Substitutions in a nanobody designed against Trypanosoma Arp2/3 complex subunit 5

The target is actin-related protein 2/3 complex subunit 5 from Trypanosoma.

Target sequence: MSRMAPLLDKVENIPFPNLTFPHIRNIASELVTMGASDADIERELTSLTSQQQDTLMKVLYCCLEHDSKSSSTYFRWHAKLYALVGPGSITRVLTEKKV

Starting nanobody, numbered sequentially: EVQLVESGGGLVQAGGSLRLSCAASGFTISSYYATWYRQAPGKEREWVAAISPDGYTLYADSVKGRFTISRDNSKNTVYLQMNSLKPEDTAVYYCNVDSDYDDYDYQDYWGQGTQVTVSS

Backbone model:
């Protein structure tokens, strides 16, 4: 069962410029406490829809900006997500942030 | 014993460059995620740059375009090349590496830090 999908669904409609750490604190907590191996991360990411993957990309940028203490966890997830979805997801997400 | 040692810090004028090194002993750094952090007096430690085992890199907005993280597996070392240094880059810089959470072998290592001082 994907632990991330329902959490991502709750925030998917918040435009990236308006997304703040309080909105995603539960997701950040899950990422930090899950203790996921690289294989676990890959399995979780492939279970997500393209929309959920883009939402997670936004969430991870927010986490990196606001919670440096756990940045190694967030970077690990970000690197695996990038490997799966490619640079197009980053372009879409960053274009949204400018709006 | 396992050890990370940072070096390459020092005093430099604004606009100058420094290259920090993070040398690992007692383990092979090639399979690790590596992150540089910095902490200025009176501020919280912040991440600066990160590199994955596959070579993917990411930078904090404050250093993007000026700093480059790299890894040389033959020397078991991670580097941070810092160009166009500004006084606000003054901090103690720390190297952190961590391994995969597979089973119970997670390892999380930190260096002692190296001081970077950028004068105006």
């Amino acid at each position: 069962m994907s632990r991330m999908a329902p959490l991502l669904d709750k925030v998917e409609n918040i435009p990236f410029p308006n997304l703040t750490f309080p909105h995603i604190r539960n997701i950040a907590s899950e990422l930090v406490t899950m203790g996921a191996s690289d294989a676990d991360i890959e399995r979780e990411l492939t279970s997500l829809t393209s929309q959920q993957q883009d939402t997670l990309m936004k969430v991870l940028y927010c986490c990196l900006e606001h919670d440096s203490k756990s940045s190694s966890t967030y970077f690990r997830w970000h690197a695996k997500l990038y490997a799966l979805v490619g640079p197009g997801s980053i372009t879409r997400v960053l274009t949204e942030k400018k709006v | 014993e396992v050890q990370l040692v940072e070096s390459g810090g020092g005093l430099v004028q604004a606009g100058g460059s420094l290259r920090l090194s993070c040398a690992a002993s007692g383990f092979t750094i090639s399979s690790y995620y590596a992150t540089w952090y910095r902490q200025a007096p009176g501020k919280e430690r912040e991440w600066v740059a990160a590199i994955s085992p596959d070579g993917y890199t990411l930078y904090a907005d404050s250093v993007k375009g000026r700093f480059t993280i790299s890894r040389d597996n033959s020397k078991n070392t991670v580097y941070l090349q810092m160009n166009s240094l500004k006084p606000e880059d003054t901090a103690v810089y720390y190297c952190n590496v961590d391994s995969d959470y597979d089973d119970y072998d997670y390892q999380d290592y930190w260096g002692q830090g190296t001081q970077v001082t950028v004068s105006s």

Every structure and binding outcome here is predicted, and none has been measured.

Round 1 makes the substitution Y33N in the binder's CDR1. Tyr33 hydrogen bonds to the target's Asp38 and rests against that residue, Phe75 and Arg76. Y33N greatly weakens predicted binding to the target. The variant has no reliably modelled binding position, and asparagine is probably too short to span the same surface. The starting design is kept.

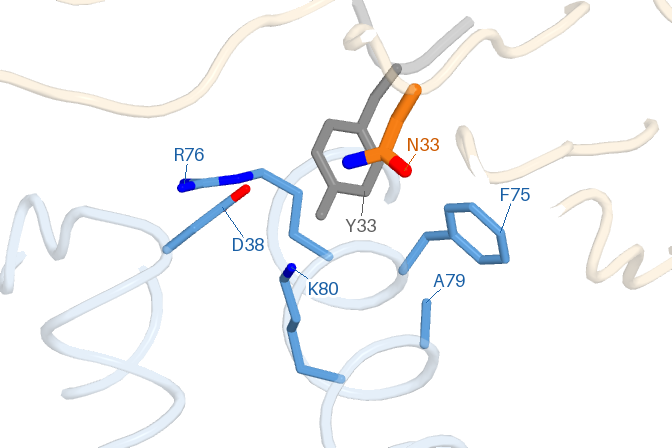
Y33N, with the old side chain in gray, the new one in orange, and target residues including Asp38, Phe75 and Arg76 in blue. These views use one predicted model apiece and draw its polar contacts as dashes; the description keeps to bonds found in a majority of the models.

Round 2 tries Y33F, keeping the ring that lies against those three target residues and removing the hydroxyl. Predicted binding after Y33F is much weaker, and the complex is again uncertain. A ring alone seems insufficient, which points to the hydrogen bond with target Asp38.

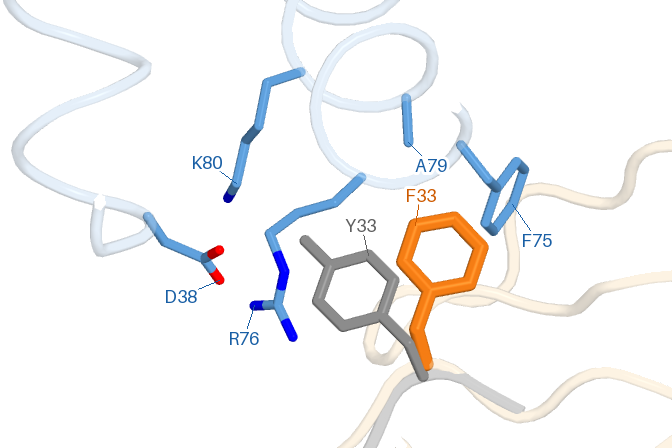
Y33F overlaid on the earlier pose, near target Asp38, Phe75 and Arg76.

Round 3 combines S52F and D54Y in CDR2. Binder Ser52 sits against target Phe75, while binder Asp54 has no consistent partner. The predicted outcome, relative to the best design so far, is a large loss. No dependable pose emerges. The added rings may crowd the interface, but their effects cannot be separated.

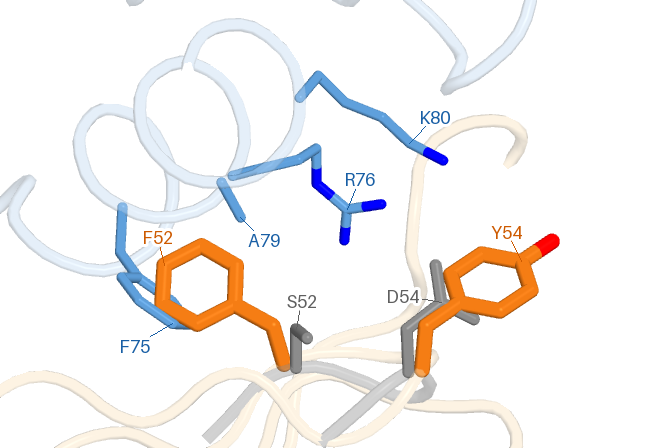
S52F and D54Y overlaid on the earlier pose, near target Phe75, Arg76, Ala79 and Lys80.

Round 4 makes L58I, at a CDR2 leucine that contacts the target's Phe75 and His78. L58I makes for a much worse predicted binder, whose placement is unresolved. Isoleucine matches leucine in size but branches closer to the backbone, so the fit against this helix may depend on shape as well as hydrophobicity.

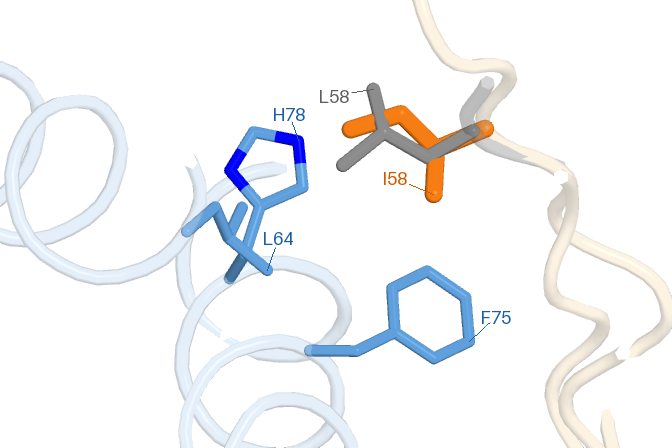
L58I beside target Leu64, Phe75 and His78.

Round 5 tries I51V, shortening a CDR2 residue that only grazes target Phe75. With I51V, predicted binding holds roughly steady. Valine keeps that marginal contact. Elsewhere, binder Asp102 settles against target Ser37, and binder Tyr33 loses its packing with target Asp38. The missing carbon seems to matter little, and the substitution is not retained.

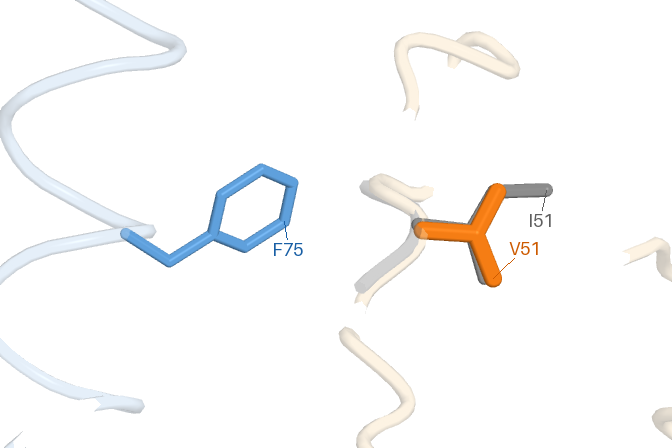
I51V beside target Phe75.

Round 6 places D102Y in CDR3, where the aspartate just brushes target Ser37. The prediction is a much worse binder. There is no trustworthy complex to inspect, and so slight an original contact does not explain the loss.

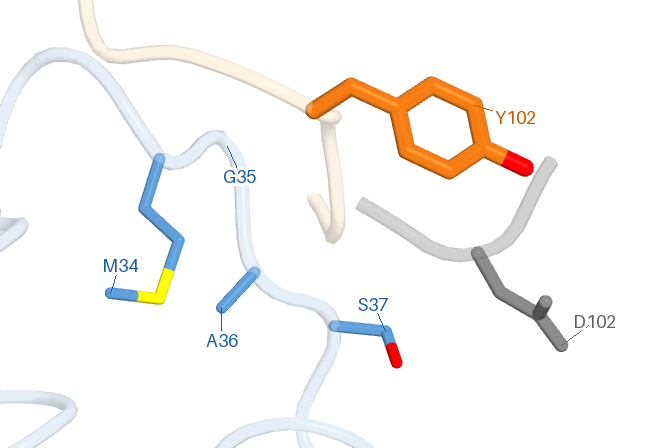
D102Y overlaid on the earlier pose, near target Met34, Gly35, Ala36 and Ser37.

Round 7 makes Y101F in CDR3. Binder Tyr101 lies along a target loop formed by Gly35, Ala36 and Ser37. Y101F leaves predicted binding essentially unchanged. Phenylalanine still covers target Gly35 and Ala36, although it gives up Ser37. This hydroxyl appears dispensable, unlike that of binder Tyr33. The starting design remains the best so far.

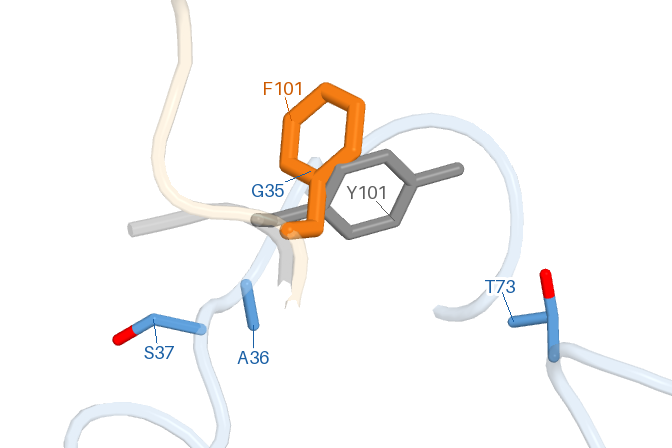
Y101F beside target Gly35, Ala36, Ser37 and Thr73.

Round 8 pairs A50F in CDR2 with S99Y in CDR3. Binder Ala50 touches target Phe75, and the backbone of binder Ser99 hydrogen bonds to target Arg76. Computed binding after the pair is far weaker, with no settled pose. Both positions may lack room for a ring, though either could account for the result.

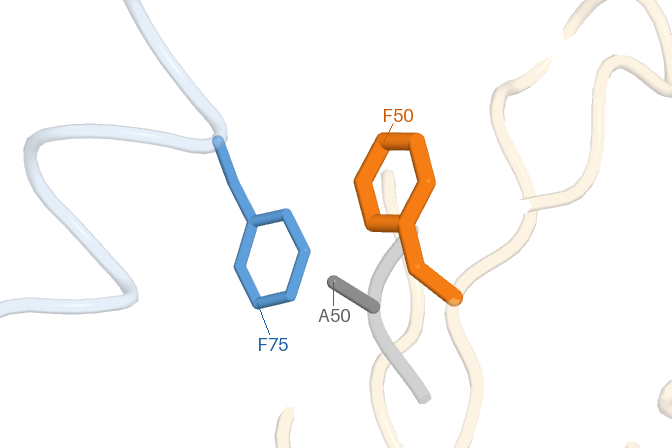
A50F beside target Phe75.

Round 9 tries Y33G, deleting the side chain that meets the target's Asp38, Phe75 and Arg76. Compared with the best design so far, the predicted outcome is a heavy loss. The variant cannot be placed with confidence. Together with the asparagine and phenylalanine variants, it suggests that this position needs both ring and hydroxyl.

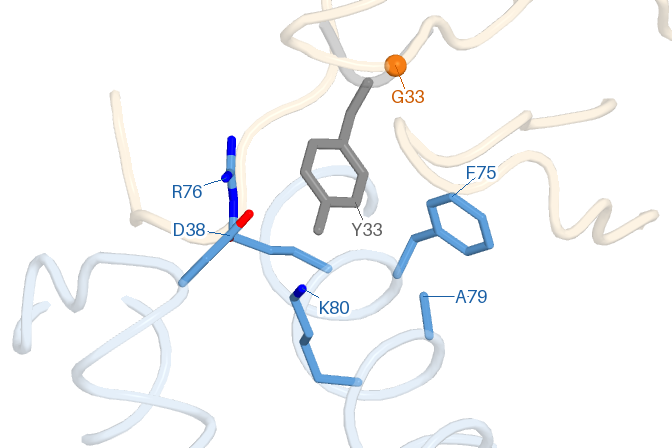
Y33G overlaid on the earlier pose, near target Asp38, Phe75 and Arg76.

Round 10 combines S31T in CDR1 with D54G in CDR2. Neither original residue has a stable contact with the target. The pair makes for a far worse binder in the prediction. The pose is uncertain, and the contacts offer no explanation. Binder Asp54 is also replaced in round 3, but neither round isolates its role.

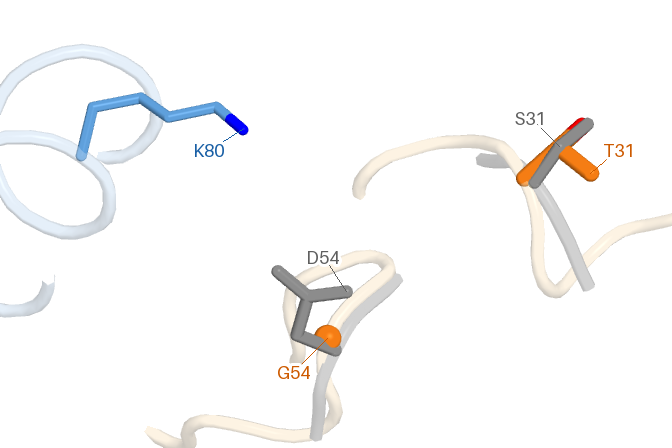
S31T and D54G overlaid on the earlier pose, with target Lys80.

Round 11 makes S99W, at the serine whose backbone bonds to target Arg76. With S99W, predicted binding weakens, and no convincing arrangement of the two proteins appears. A backbone hydrogen bond can in principle survive a change of side chain, but bulky tryptophan may disturb the loop shape that positions it.

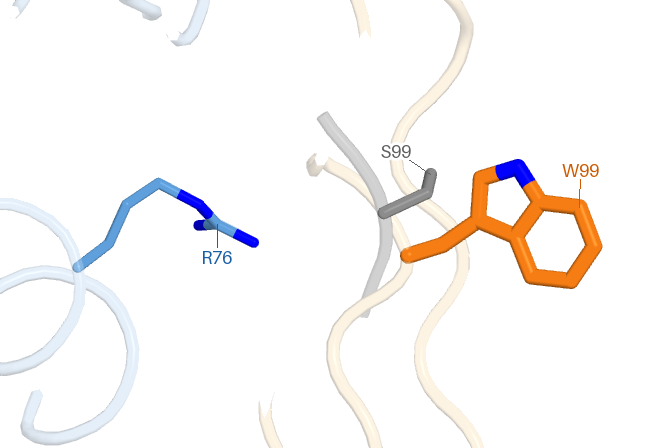
S99W beside target Arg76.

Round 12 tries D108N, at a CDR3 aspartate with no lasting target contact. The result is a better predicted binder, which becomes the best design so far. Binder Asn108 has no regular partner on the target either, so direct contacts do not explain the gain. Removing a negative charge might ease repulsion within this very acidic loop.

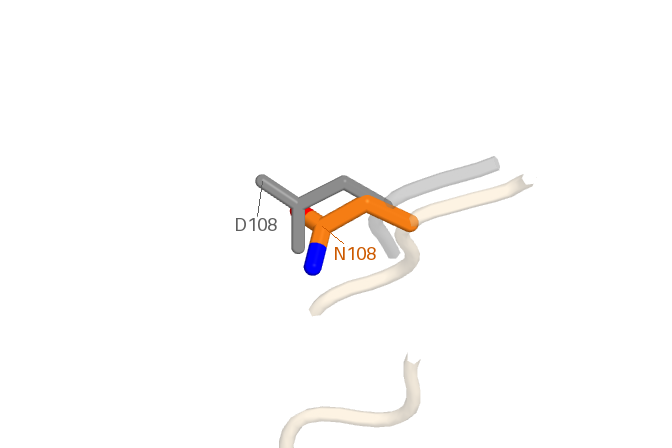
D108N, with no target residue near enough to be drawn.

Round 13 adds D100H to the design carrying D108N. Binder Asp100 lies against the target's Ser37 and Asp38, hydrogen bonds to the Asp38 backbone despite their like charges, and forms a salt bridge with target Arg76. D100H sharply weakens predicted binding. Histidine touches and hydrogen bonds to Arg76, but the other contacts disappear. Binder Tyr33 also loses its packing with target Asp38, and framework Trp47 of the binder parts from target Ser68. The aspartate probably helps seat the wider interface, and it stays.

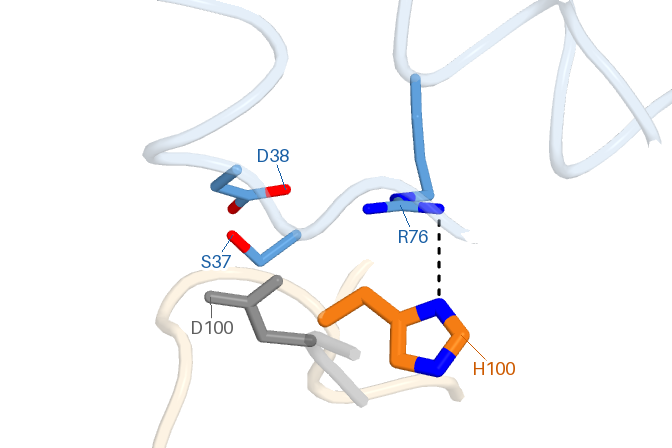
D100H beside target Ser37, Asp38 and Arg76.

Round 14 makes D98E in CDR3. In the best design so far, binder Asp98 scarcely reaches target Ser72. Predicted binding after D98E is stronger. Glutamate hydrogen bonds to Ser72, probably because its extra methylene carries the same charged group within easier reach. D98E is carried forward alongside D108N.

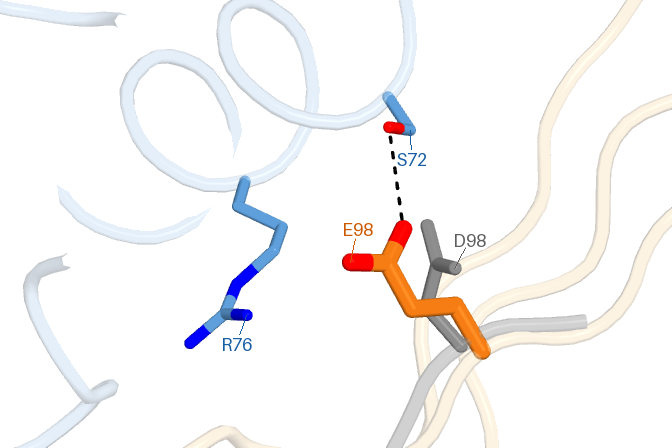
D98E beside target Ser72 and Arg76.

Round 15 pairs L58Y with Y101D. Binder Leu58 contacts the target's Phe75 and His78, and binder Tyr101 covers the target loop from Gly35 to Ser37. The computed outcome against the best design so far is a large loss, without a reliable complex. Tyrosine may be too large at position 58, or another acid may unsettle CDR3. The pair does not distinguish these possibilities.

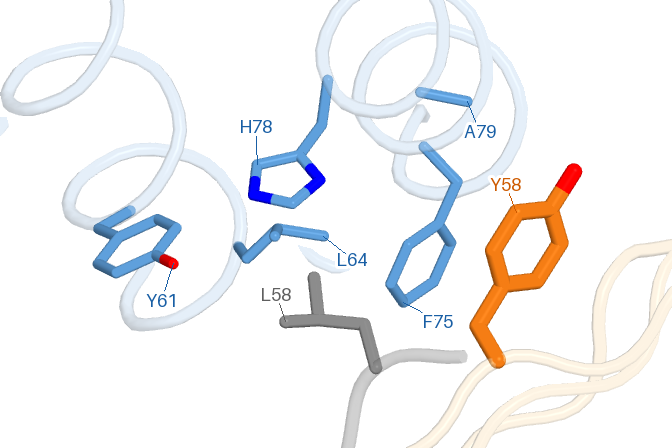
L58Y among target Tyr61, Leu64, Phe75, His78 and Ala79.

Round 16 tries Y101K, exchanging the ring on that same target loop for a flexible, positive side chain. Y101K makes for a virtually unchanged binder in the prediction and is not kept. Lysine lies against the target's Ala36 and Ser37, close to the like charge of Arg76. An aromatic ring is apparently not required here.

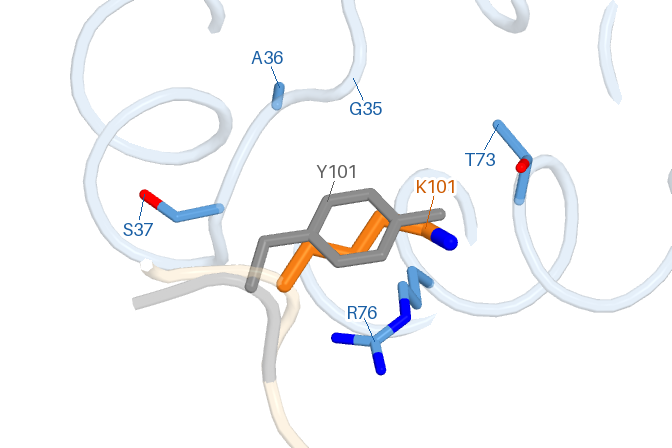
Y101K near target Gly35, Ala36, Ser37 and Arg76.

Round 17 combines S52A and Y101R. Binder Ser52 touches target Phe75, and binder Tyr101 still rests on the target loop. With these substitutions, predicted binding improves, and both join the best design so far. Alanine keeps the Phe75 contact. Arginine leaves the loop for the target helix, hydrogen bonding to Ser72 and Thr73 and lying against Arg76 despite their shared charge. Binder Glu98 now also packs against target Arg76, and its negative charge may offset the repulsion. The gain could come from the new hydrogen bonds, a less polar neighbor for Phe75, or both.

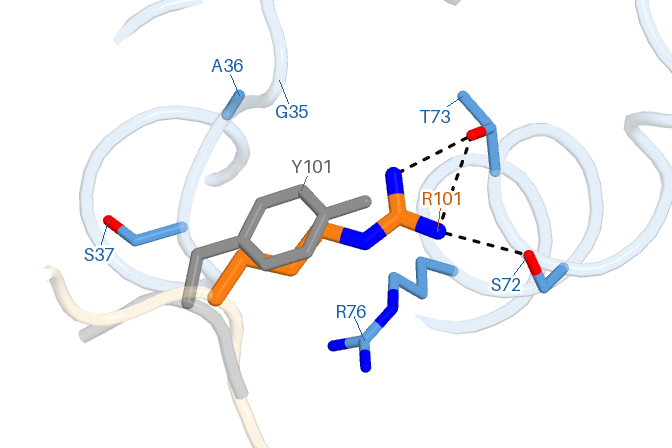
Y101R with target residues including Ser37, Ser72, Thr73 and Arg76.

Round 18 makes E98L. At this stage, binder Glu98 hydrogen bonds to target Ser72 and lies against target Arg76, forming a salt bridge. The prediction is a far worse binder, with no well-defined pose. Leucine can supply neither polar interaction, and it may leave the neighboring binder and target arginines without a balancing charge.

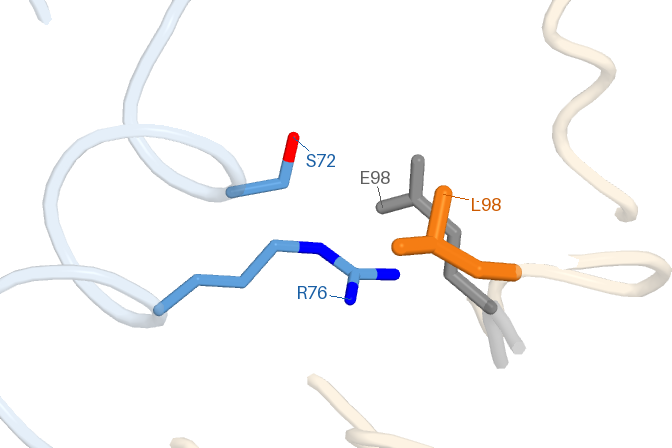
E98L overlaid on the earlier pose, near target Ser72 and Arg76.

Round 19 pairs S99L with D100N. Binder Ser99 bonds through its backbone to target Arg76. Binder Asp100 contacts target Ser37 and Asp38 and bonds to the latter's backbone, though it no longer bridges to Arg76. The pair greatly weakens predicted binding and leaves the pose in doubt. Bulk at position 99 and loss of the acid at position 100 both echo earlier losses, so neither can be singled out.

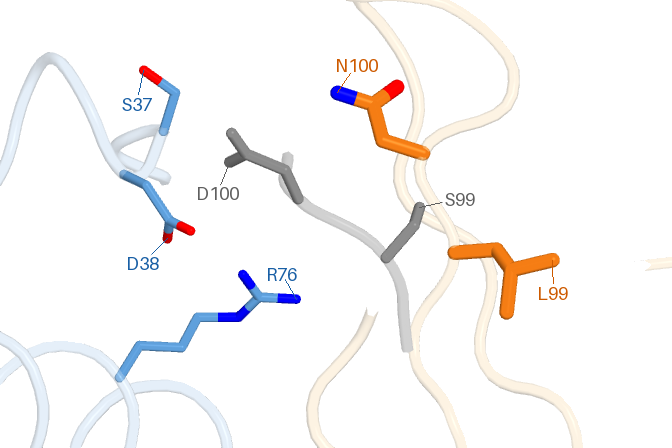
S99L and D100N overlaid on the earlier pose, near target Ser37, Asp38 and Arg76.

The best design overall comes from round 17 and carries S52A, D98E, Y101R and D108N. It is predicted to bind far better than the starting nanobody, through a confidently modelled interface.

Final sequence: EVQLVESGGGLVQAGGSLRLSCAASGFTISSYYATWYRQAPGKEREWVAAIAPDGYTLYADSVKGRFTISRDNSKNTVYLQMNSLKPEDTAVYYCNVESDRDDYDYQNYWGQGTQVTVSS

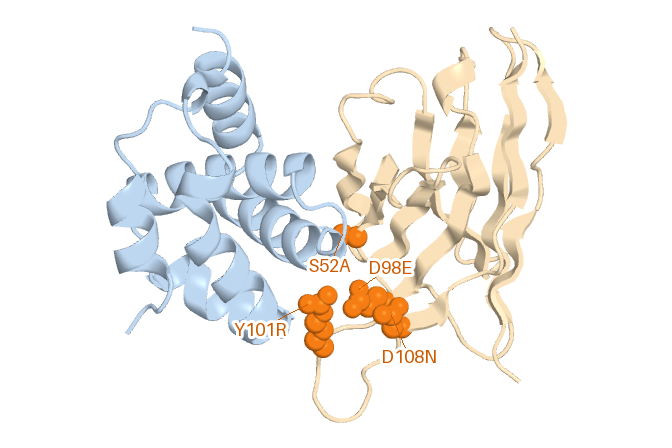
The final complex, with the target in pale blue, the binder in pale orange and the side chains that differ from the start as orange spheres.

The predictions favor a binder that fits closely around the target's Phe75. That means tyrosine at binder position 33, with its hydroxyl available to target Asp38, small residues at positions 50 and 52, and leucine at 58. Binder Tyr56 extends this surface to the target's His78, Ala79 and Tyr82. In the binder framework, Tyr37 bonds to target Ser71, and Trp47 meets target Leu64, Ser68 and Ser71. These three binder residues are never varied, so their importance is inferred from contacts alone.

Around the target's Ser72 and Arg76, the predictions favor a polar CDR3: glutamate at 98, a small serine at 99 and aspartate at 100. Position 101 tolerates phenylalanine or lysine, while arginine there is favored in combination with alanine at 52. Away from the interface, asparagine is preferred to aspartate at 108. The changes to avoid are replacing binder Tyr33, altering the shape of Leu58, adding bulk at 99, removing the acids at 98 or 100, and putting tyrosine at 102. Rings at 50 or 52 and replacement of binder Asp54 also look unfavorable, though that evidence comes only from paired substitutions.